Designing a minibinder against a Bacillaceae protein-tyrosine-phosphatase

An arginine stands out at this site, sitting beside a glutamate in a short helix just beyond a hydrophobic strand. It belongs to the target, a protein-tyrosine-phosphatase from Bacillaceae, and the binder is a 63-residue miniprotein. Nothing here is measured in a lab: every structure and outcome is computed.

Target: MIDIHCHILPGMDDGPKHIEESVEMAENAVSQGINTIIATPHHLNGSYDNYKPDIITAVAQLNDRLQADNIPLTILPGQETRINGEFVTDLENNQLLPLNETSSYLLVELPANHVPRYTKQLLFDLQLQNIKPIIVHPERNKEIIENPNILYDLSVMAA

Starting binder: QKHRKRSYDIALLIADGKLYALANIGGKFSSNKVELTREQLKKLINDDPEVPEIKENIVDEVF

In silico complex, binder last:
């Protein structure tokens, strides 16, 4: 089983502070039948900025520790980026990190208080570049809570 | 609107003009996906519903 959205890298966001906490999380994941975690630290959310090279380095360091401790879990790189007007530009400049780095799947976080008016066009533009956006925890967005159909309308506009 | 008491997060995939729920088990997202209708979407956002039956898998597409 694969976990595709996990804050497991130490000291990068509101997840674990120290690598020992990351190891405990890894052991718990293995006990639940998980053999792969895609690490997805927050990026550009107003509190944390975790750039692609730093994520790749932290993934390598955690994998080295898990291997040394004989924990049968693989960590792969990923990123949870807050939606913003520079998404397509950042993607074109190889600044964003899809799941496992090379897949078509990109995690997208919405703000808590509204759905930005550019969201529909941005998600369409990403899909034109063969990116499949994954909107994480949409139930925390106040506008979506009030009108869940916004999400469905975002998905079908491409037609 | 009902206040959400969900113990886990939702992830929604947008692909090919469709909206899918990714399965979430124990506070983690699965790579399995289920296409959502409008009614299923409303239930998922506003309630703590059971995850619909899993029909497709994105694991091979991630690797």
């Amino acid at each position: 089983m694969i976990d595709i959205h996990c804050h497991i890298l130490p000291g990068m966001d509101d997840g674990p502070k120290h690598i020992e906490e990351s190891v405990e999380m890894a052991e718990n994941a293995v006990s639940q039948g998980i053999n792969t975690i895609i690490a997805t630290p927050h990026h550009l959310n107003g509190s944390y900025d975790n750039y692609k090279p730093d994520i790749i380095t932290a993934v390598a360091q955690l994998n080295d520790r898990l291997q040394a401790d004989n924990i049968p879990l693989t960590i792969l790189p990923g990123q949870e980026t807050r939606i913003n007007g520079e998404f397509v530009t950042d993607l074109e400049n190889n600044q964003l990190l899809p799941l496992n780095e090379t897949s078509s799947y990109l995690l997208v976080e919405l703000p808590a208080n509204h759905v930005p008016r550019y969201t529909k066009q941005l998600l369409f533009d990403l899909q034109l570049q063969n990116i499949k956006p994954i909107i994480v925890h949409p139930e925390r967005n106040k506008e979506i809570i009030e009108n869940p159909n916004i999400l469905y309308d975002l998905s079908v506009m491409a037609a | 609107q009902k206040h959400r008491k969900r113990s886990y997060d939702i992830a929604l995939l947008i692909a090919d003009g469709k909206l899918y729920a990714l399965a979430n088990i124990g506070g983690k997202f699965s790579s399995n996906k289920v296409e959502l209708t409008r009614e299923q979407l409303k239930k998922l956002i506003n309630d703590d519903p059971e995850v619909p039956e899993i029909k497709e898998n994105i694991v091979d597409e991630v690797f």

Each trial makes several substitutions in the incumbent, the best design so far, and is compared with it.

Trial 1 makes L13F/K28E/L41I. Strand residue L13 rests against the target's Y105, K132 and I134, loop residue K28 lies by target D3 and hydrogen-bonds to Q32, and helix residue L41 touches target P148, L151 and Y152. Does this improve or worsen binding?

Prediction: It worsens it greatly, and no reliable complex emerges. Phenylalanine may crowd the strand, or glutamate may repel target D3.

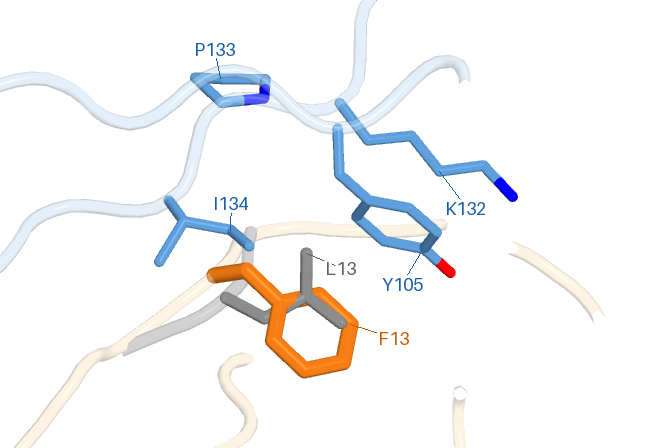
L13F is shown by target Y105, K132 and I134, with the old side chain gray, the new one orange and target residues blue. Throughout, dashed lines are the polar contacts of just the one model drawn; the text counts only contacts that most of the models share.

Trial 2 makes L12M/I14L/A15R. L12 and I14 pair their backbones with the target's I135 and P133, joining strand to strand, while A15 touches target K132. Should we expect binding to stay intact or change?

Prediction: It changes, much for the worse, leaving the binder's placement uncertain. Arginine beside the target's lysine could be repulsive, and the other substitutions may disturb the paired strand.

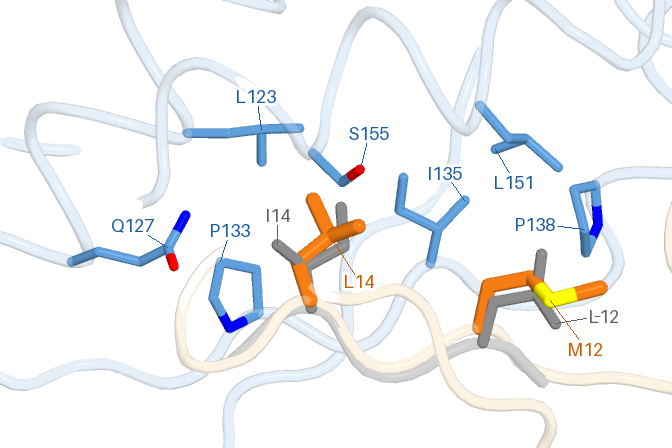
I14L and L12M are shown near target P133, I135 and P138.

Trial 3 makes K28H/S30V/L41Y/V62I. K28 meets the target's D3, Q32 and I34, S30 grazes target I2 and I4, L41 lies on the helix carrying target P148 and Y152, and tail residue V62 contacts target N100 and Y105. Does this compromise binding?

Prediction: No, it strengthens it, and this becomes the incumbent. H28 hydrogen-bonds to both target D3 and Q32, V30 reaches target M1, and I62 keeps the valine's contacts. Y41 adds a hydrogen bond to the backbone of target P148, though binder L12, L19 and I45 lose touch with target L151. Better polar pairing and added hydrophobic surface may both contribute.

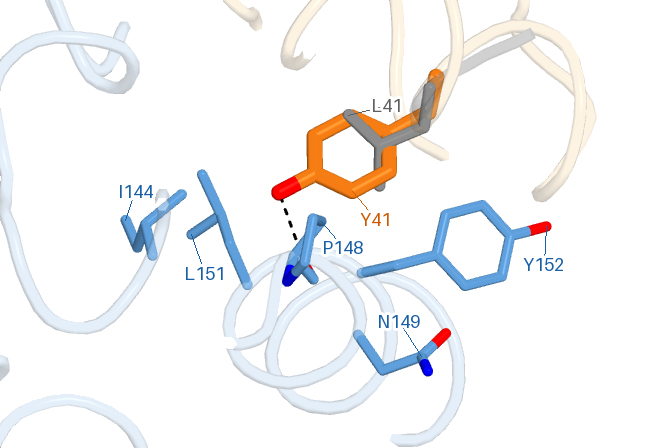
L41Y is shown with target P148, L151 and Y152.

Trial 4 makes D9A/L13F/R38D. Loop residue D9 forms a salt bridge with the target's R140, L13 sits against target I134, and helix residue R38 bridges to target D153. How does predicted affinity change?

Prediction: It falls steeply, with no dependable binding arrangement. Both salt bridges lose their binder partner, and an aspartate would face another aspartate. L13F is again a suspect.

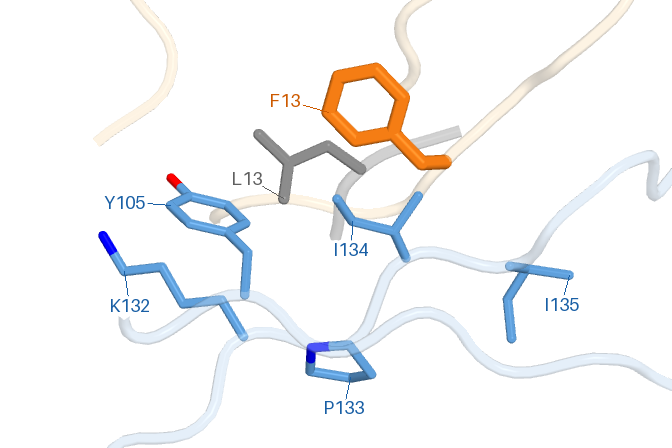
L13F is shown near target Y105, K132 and I134.

Trial 5 makes A11Y/L12A/I14L/F63H. A11 only brushes the target's strand, L12 touches target P138, I14 touches target I135 and S155, and terminal F63 lies on target I2 and L76. Is this harmful or helpful to the complex?

Prediction: Harmful. Y11 gains a hydrogen bond to target H5, and the backbone pairing survives. However, A12 no longer reaches target P138, L14 trades target I135 for L151 and L154, and H63 makes little contact. Poorer packing along the strand is a plausible cause.

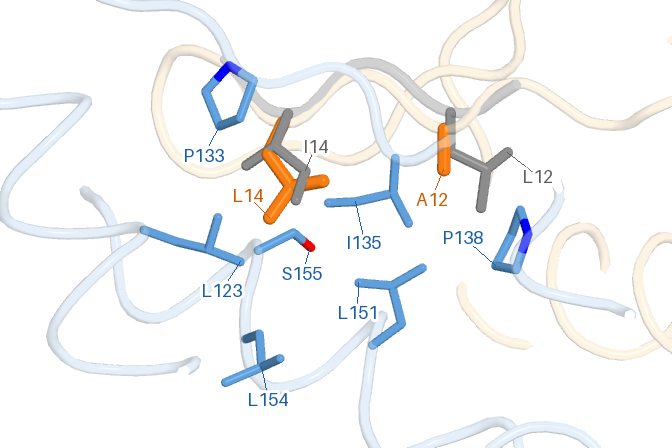
I14L and L12A are shown with target I135, P138, L151 and L154.

Trial 6 makes A11R/H28R/Y41L. A11 has little contact, H28 hydrogen-bonds to the target's D3 and Q32, and Y41 to the backbone of target P148. Should these substitutions be avoided?

Prediction: As a set, yes, since binding drops. R11 hydrogen-bonds to target H5, but R28 and L41 lose their predecessors' hydrogen bonds, and binder R38 loses its bond to target N149. The histidine, the aromatic ring at 41, or both may fit better than their replacements.

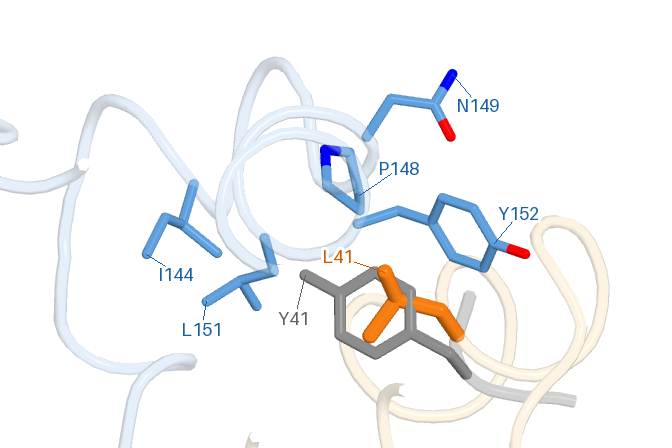
Y41L is shown with target P148, N149, L151 and Y152.

Trial 7 makes K42I/I45K/E61F. In the binder's helix, K42 hydrogen-bonds to the target's N149, and I45 nestles among target P138, E139, I144 and P148. Tail residue E61 bonds to target Y105 and K132. Does binding improve or worsen?

Prediction: It worsens sharply, and the binder finds no convincing position. A charge in the largely hydrophobic patch around position 45 is probably costly, as may be the loss of the glutamate's polar bonds.

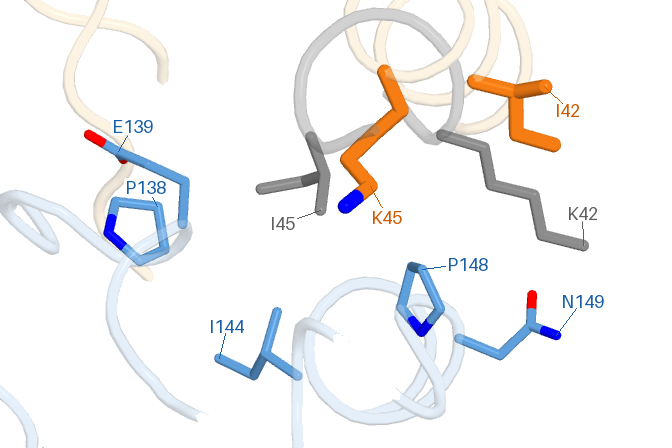
I45K and K42I are overlaid on the incumbent's pose near target P138, I144, P148 and N149.

Trial 8 makes D9R/L12E/F63D. D9 pairs with the target's R140, L12 covers target P138, and F63 touches target I2 and L76. Will binding stay intact or change?

Prediction: It deteriorates badly, and the modelled complex is too uncertain to read. Arginine would confront arginine, while two acids replace hydrophobic contacts.

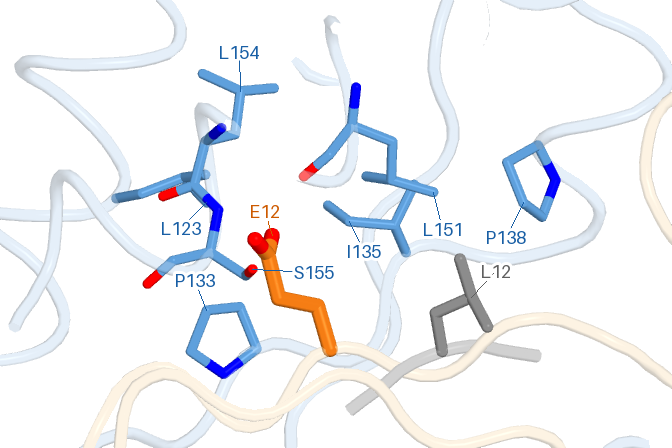
L12E is shown near target I135, P138 and L151.

Trial 9 makes R6Y/I10M/L13W. R6 touches the target's E139, I10 makes backbone hydrogen bonds to target H137 and E139, and L13 fits against target Y105, K132 and I134. Is binding compromised?

Prediction: Yes, severely, with no trustworthy placement. Together with the L13F variants, this suggests little room for a ring at 13, though that substitution never appears alone.

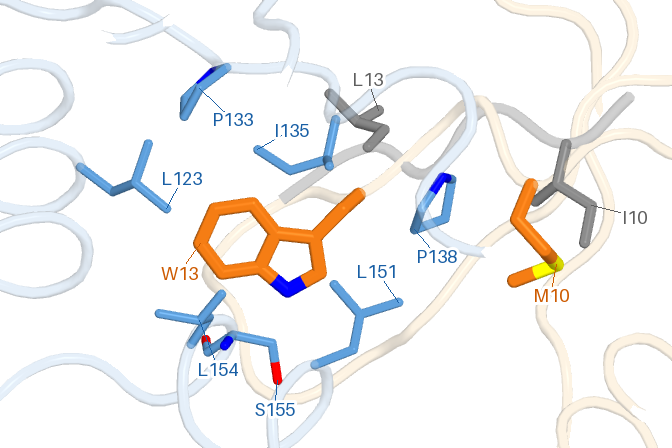
L13W and I10M are shown with target P133, I135 and P138.

Trial 10 makes S31A/K55T/F63L. S31 skims the target's I2, K55 has no lasting target contact, and F63 rests on target I2 and L76. What happens to predicted affinity?

Prediction: It rises, and all three substitutions carry forward. L63 keeps only target I2, while binder I62 gains target L99. A31 and T55 touch little or nothing. The tail may settle more comfortably, but the contacts do not clearly explain the gain.

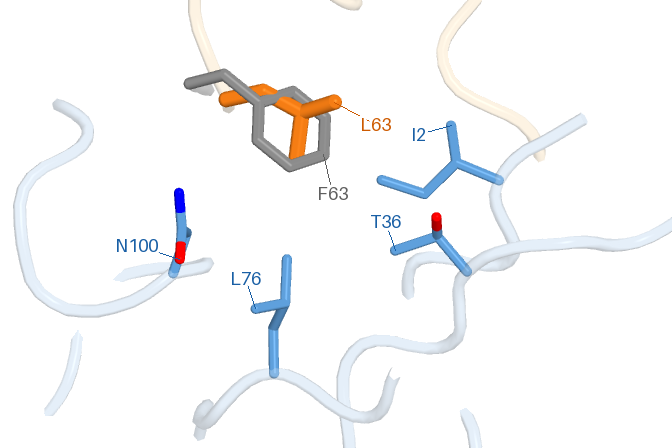
F63L is shown with target I2, L76 and N100.

Trial 11 makes I25V/Y41F/P49E. I25 touches the target's M1, Y41 offers its hydroxyl to the backbone of target P148, and loop residue P49 has no regular partner. Is this harmful or helpful?

Prediction: Neither; it is roughly neutral, so the incumbent stays. V25 still touches target M1, and E49 stays free. F41 keeps the packing without the hydrogen bond, suggesting that the ring matters more than the hydroxyl.

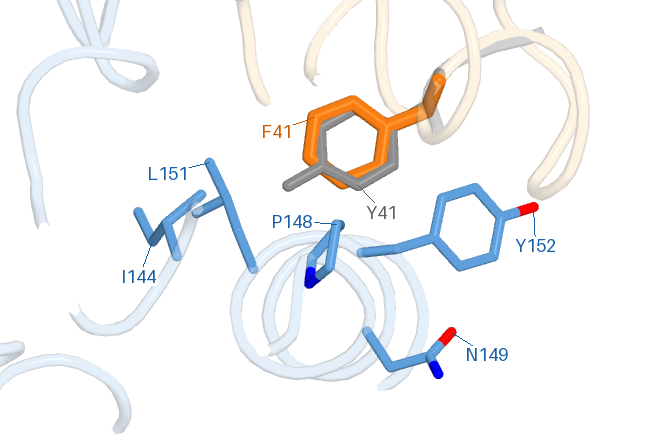
Y41F is shown with target P148, L151 and Y152.

Trial 12 makes D16G/K42Q/L63A. D16 grazes the target's Q127 and A159, K42 now only brushes target P148 and N149, and L63 touches target I2. Should this set be avoided?

Prediction: Not necessarily; it is about neutral and is not kept. Q42 hydrogen-bonds to target N149, G16 and A63 make scant contact, and binder E61 loses its salt bridge to target K132. Neither that bridge nor a large terminal side chain appears essential.

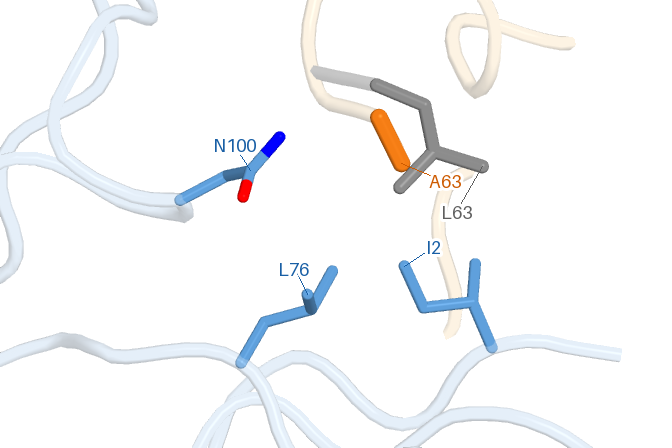
L63A is shown with target I2, L76 and N100.

Trial 13 makes I14W/A31I/R38A/Y41I. I14 contacts the target's I135 and S155, A31 lies near target I2 and I4, R38 bonds to target N149 and D153, and Y41 spans target P148, L151 and Y152. Does this improve or worsen binding?

Prediction: It worsens it considerably. W14 reaches target L123 and L154 but leaves I135. A38 loses the arginine's bonds, I41 loses target P148, and I31 has no stable contact. The bridge from binder D9 to target R140 also goes, so several anchors seem to loosen together.

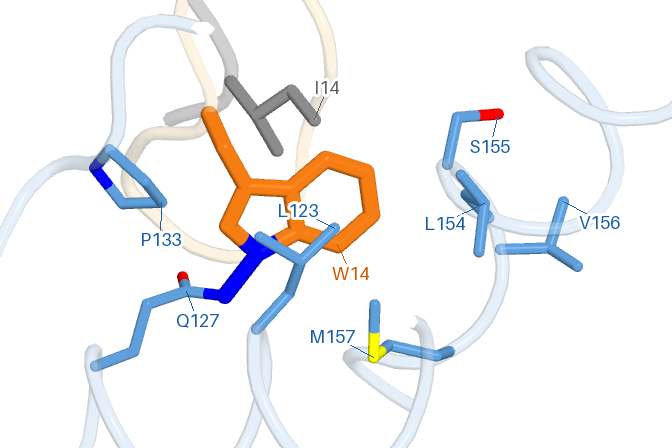
I14W is shown with target L123, P133, L154 and S155.

Trial 14 makes A11E/D47G/P49E. A11 lightly touches the target's I134 and I135, while loop residues D47 and P49 have no consistent target partners. Should binding stay intact or change?

Prediction: It changes for the better, giving a new incumbent. E11 hydrogen-bonds to target H5 and lies against V136, while G47 and E49 stay clear of the target. Glutamate plausibly suits the histidine, but the loop substitutions may contribute. Tyrosine and arginine also reached target H5 in weaker designs, so that bond alone guarantees nothing.

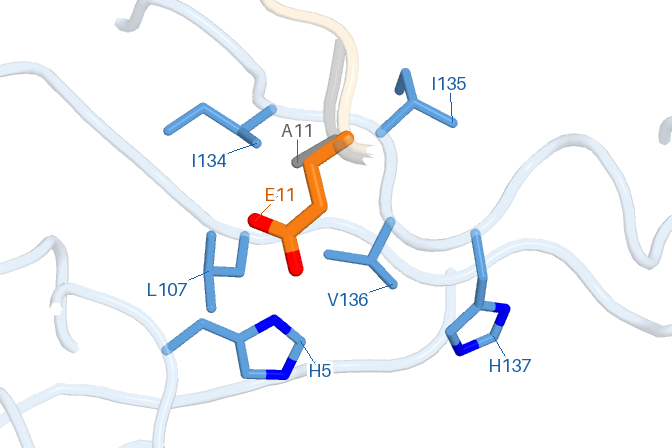
A11E is shown with target H5, V136 and H137.

Trial 15 makes I10L/A31S/R38K/I58V. I10 holds the target's H137, P138 and E139, A31 skims target I2 and I4, R38 bridges to target D153, and I58 touches target Y105. Does this compromise binding?

Prediction: Yes, heavily. L10 and V58 lose steady contact, and K38 keeps target N149 and Y152 but misses D153. S31 gains a backbone bond to target I2, which apparently cannot compensate. Isoleucine's branched shape and arginine's reach may both matter.

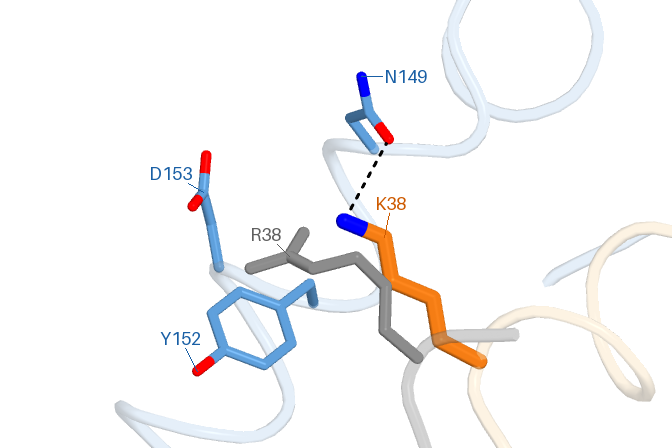
R38K is shown with target N149, Y152 and D153.

Trial 16 makes K5P/Y8W/L22R. Loop residues K5 and Y8 have no persistent target contacts, while L22, on the binder's second strand, lies against the target's I134. How does predicted affinity respond?

Prediction: It falls a long way, and the binder shifts. R22 bridges to target D3, while P5 and W8 remain unengaged. Binder L12 replaces I10 in pairing with target H137, and binder D9 loses target R140. A charge beside target I134 may push the strand out of register.

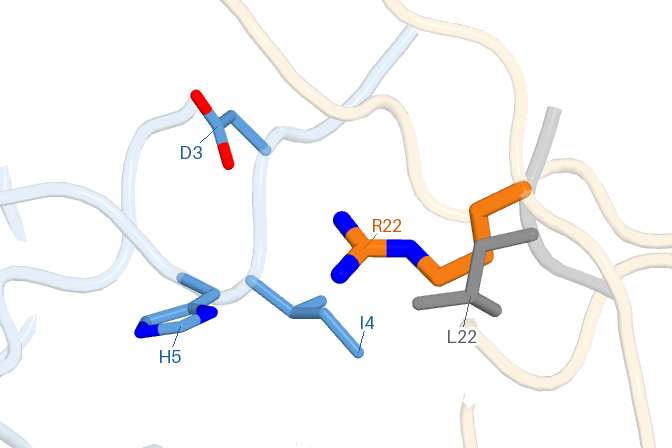
L22R is shown near target D3, I4 and H5, with the incumbent laid onto the variant's pose.

Trial 17 makes I10V/L12K/L13K/L22E. I10, L12 and L13 run along the target's strand and the residues just beyond it, and L22 covers target I134. Is this harmful or helpful?

Prediction: Very harmful. The binder sits in a different place, with V10, K12 and K13 disengaged and E22 hydrogen-bonding to target S155. Charging the hydrophobic face probably undoes the strand pairing.

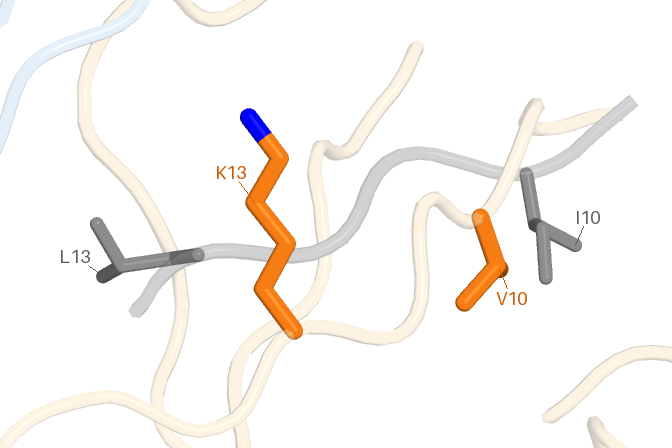
I10V and L13K are shown without target residues, with the incumbent laid onto the variant's pose.

The best design overall comes from trial 14 and retains the substitutions of trials 3 and 10. Its interface is modelled with confidence, and it is predicted to bind far better than the start.

Final binder: QKHRKRSYDIELLIADGKLYALANIGGHFVANKVELTREQYKKLINGDEEVPEITENIVDEIL

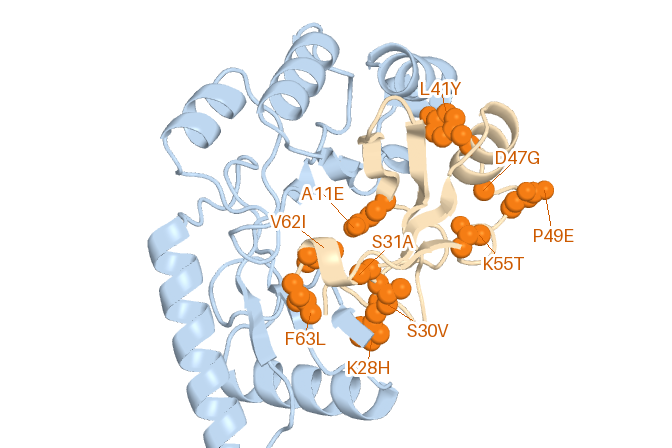
The final complex shows the target in pale blue, the binder in pale orange and side chains differing from the start as orange spheres.

What does this target want? The predictions favor a binder strand whose backbone pairs with target P133, I135 and H137, carrying aliphatic side chains: I10, L12, L13 and I14, supported by L22. On the binder's helix, they favor arginine at 38 for target D153, an aromatic ring at 41 for target P148 and Y152, and a hydrophobe at 45.

Around that core, they favor aspartate at binder position 9 for target R140, glutamate at 11 for target H5, and histidine at 28 for target D3 and Q32, with hydrophobic residues at 30, 58 and 62. Binder positions 16, 25, 42, 49 and 63 look more tolerant.

The predictions disfavor charges at binder positions 12, 13, 22 and 45, large rings at 13 and 14, and loss of the salt bridges at 9 and 38. Because substitutions always come in groups, each single-position preference remains an inference.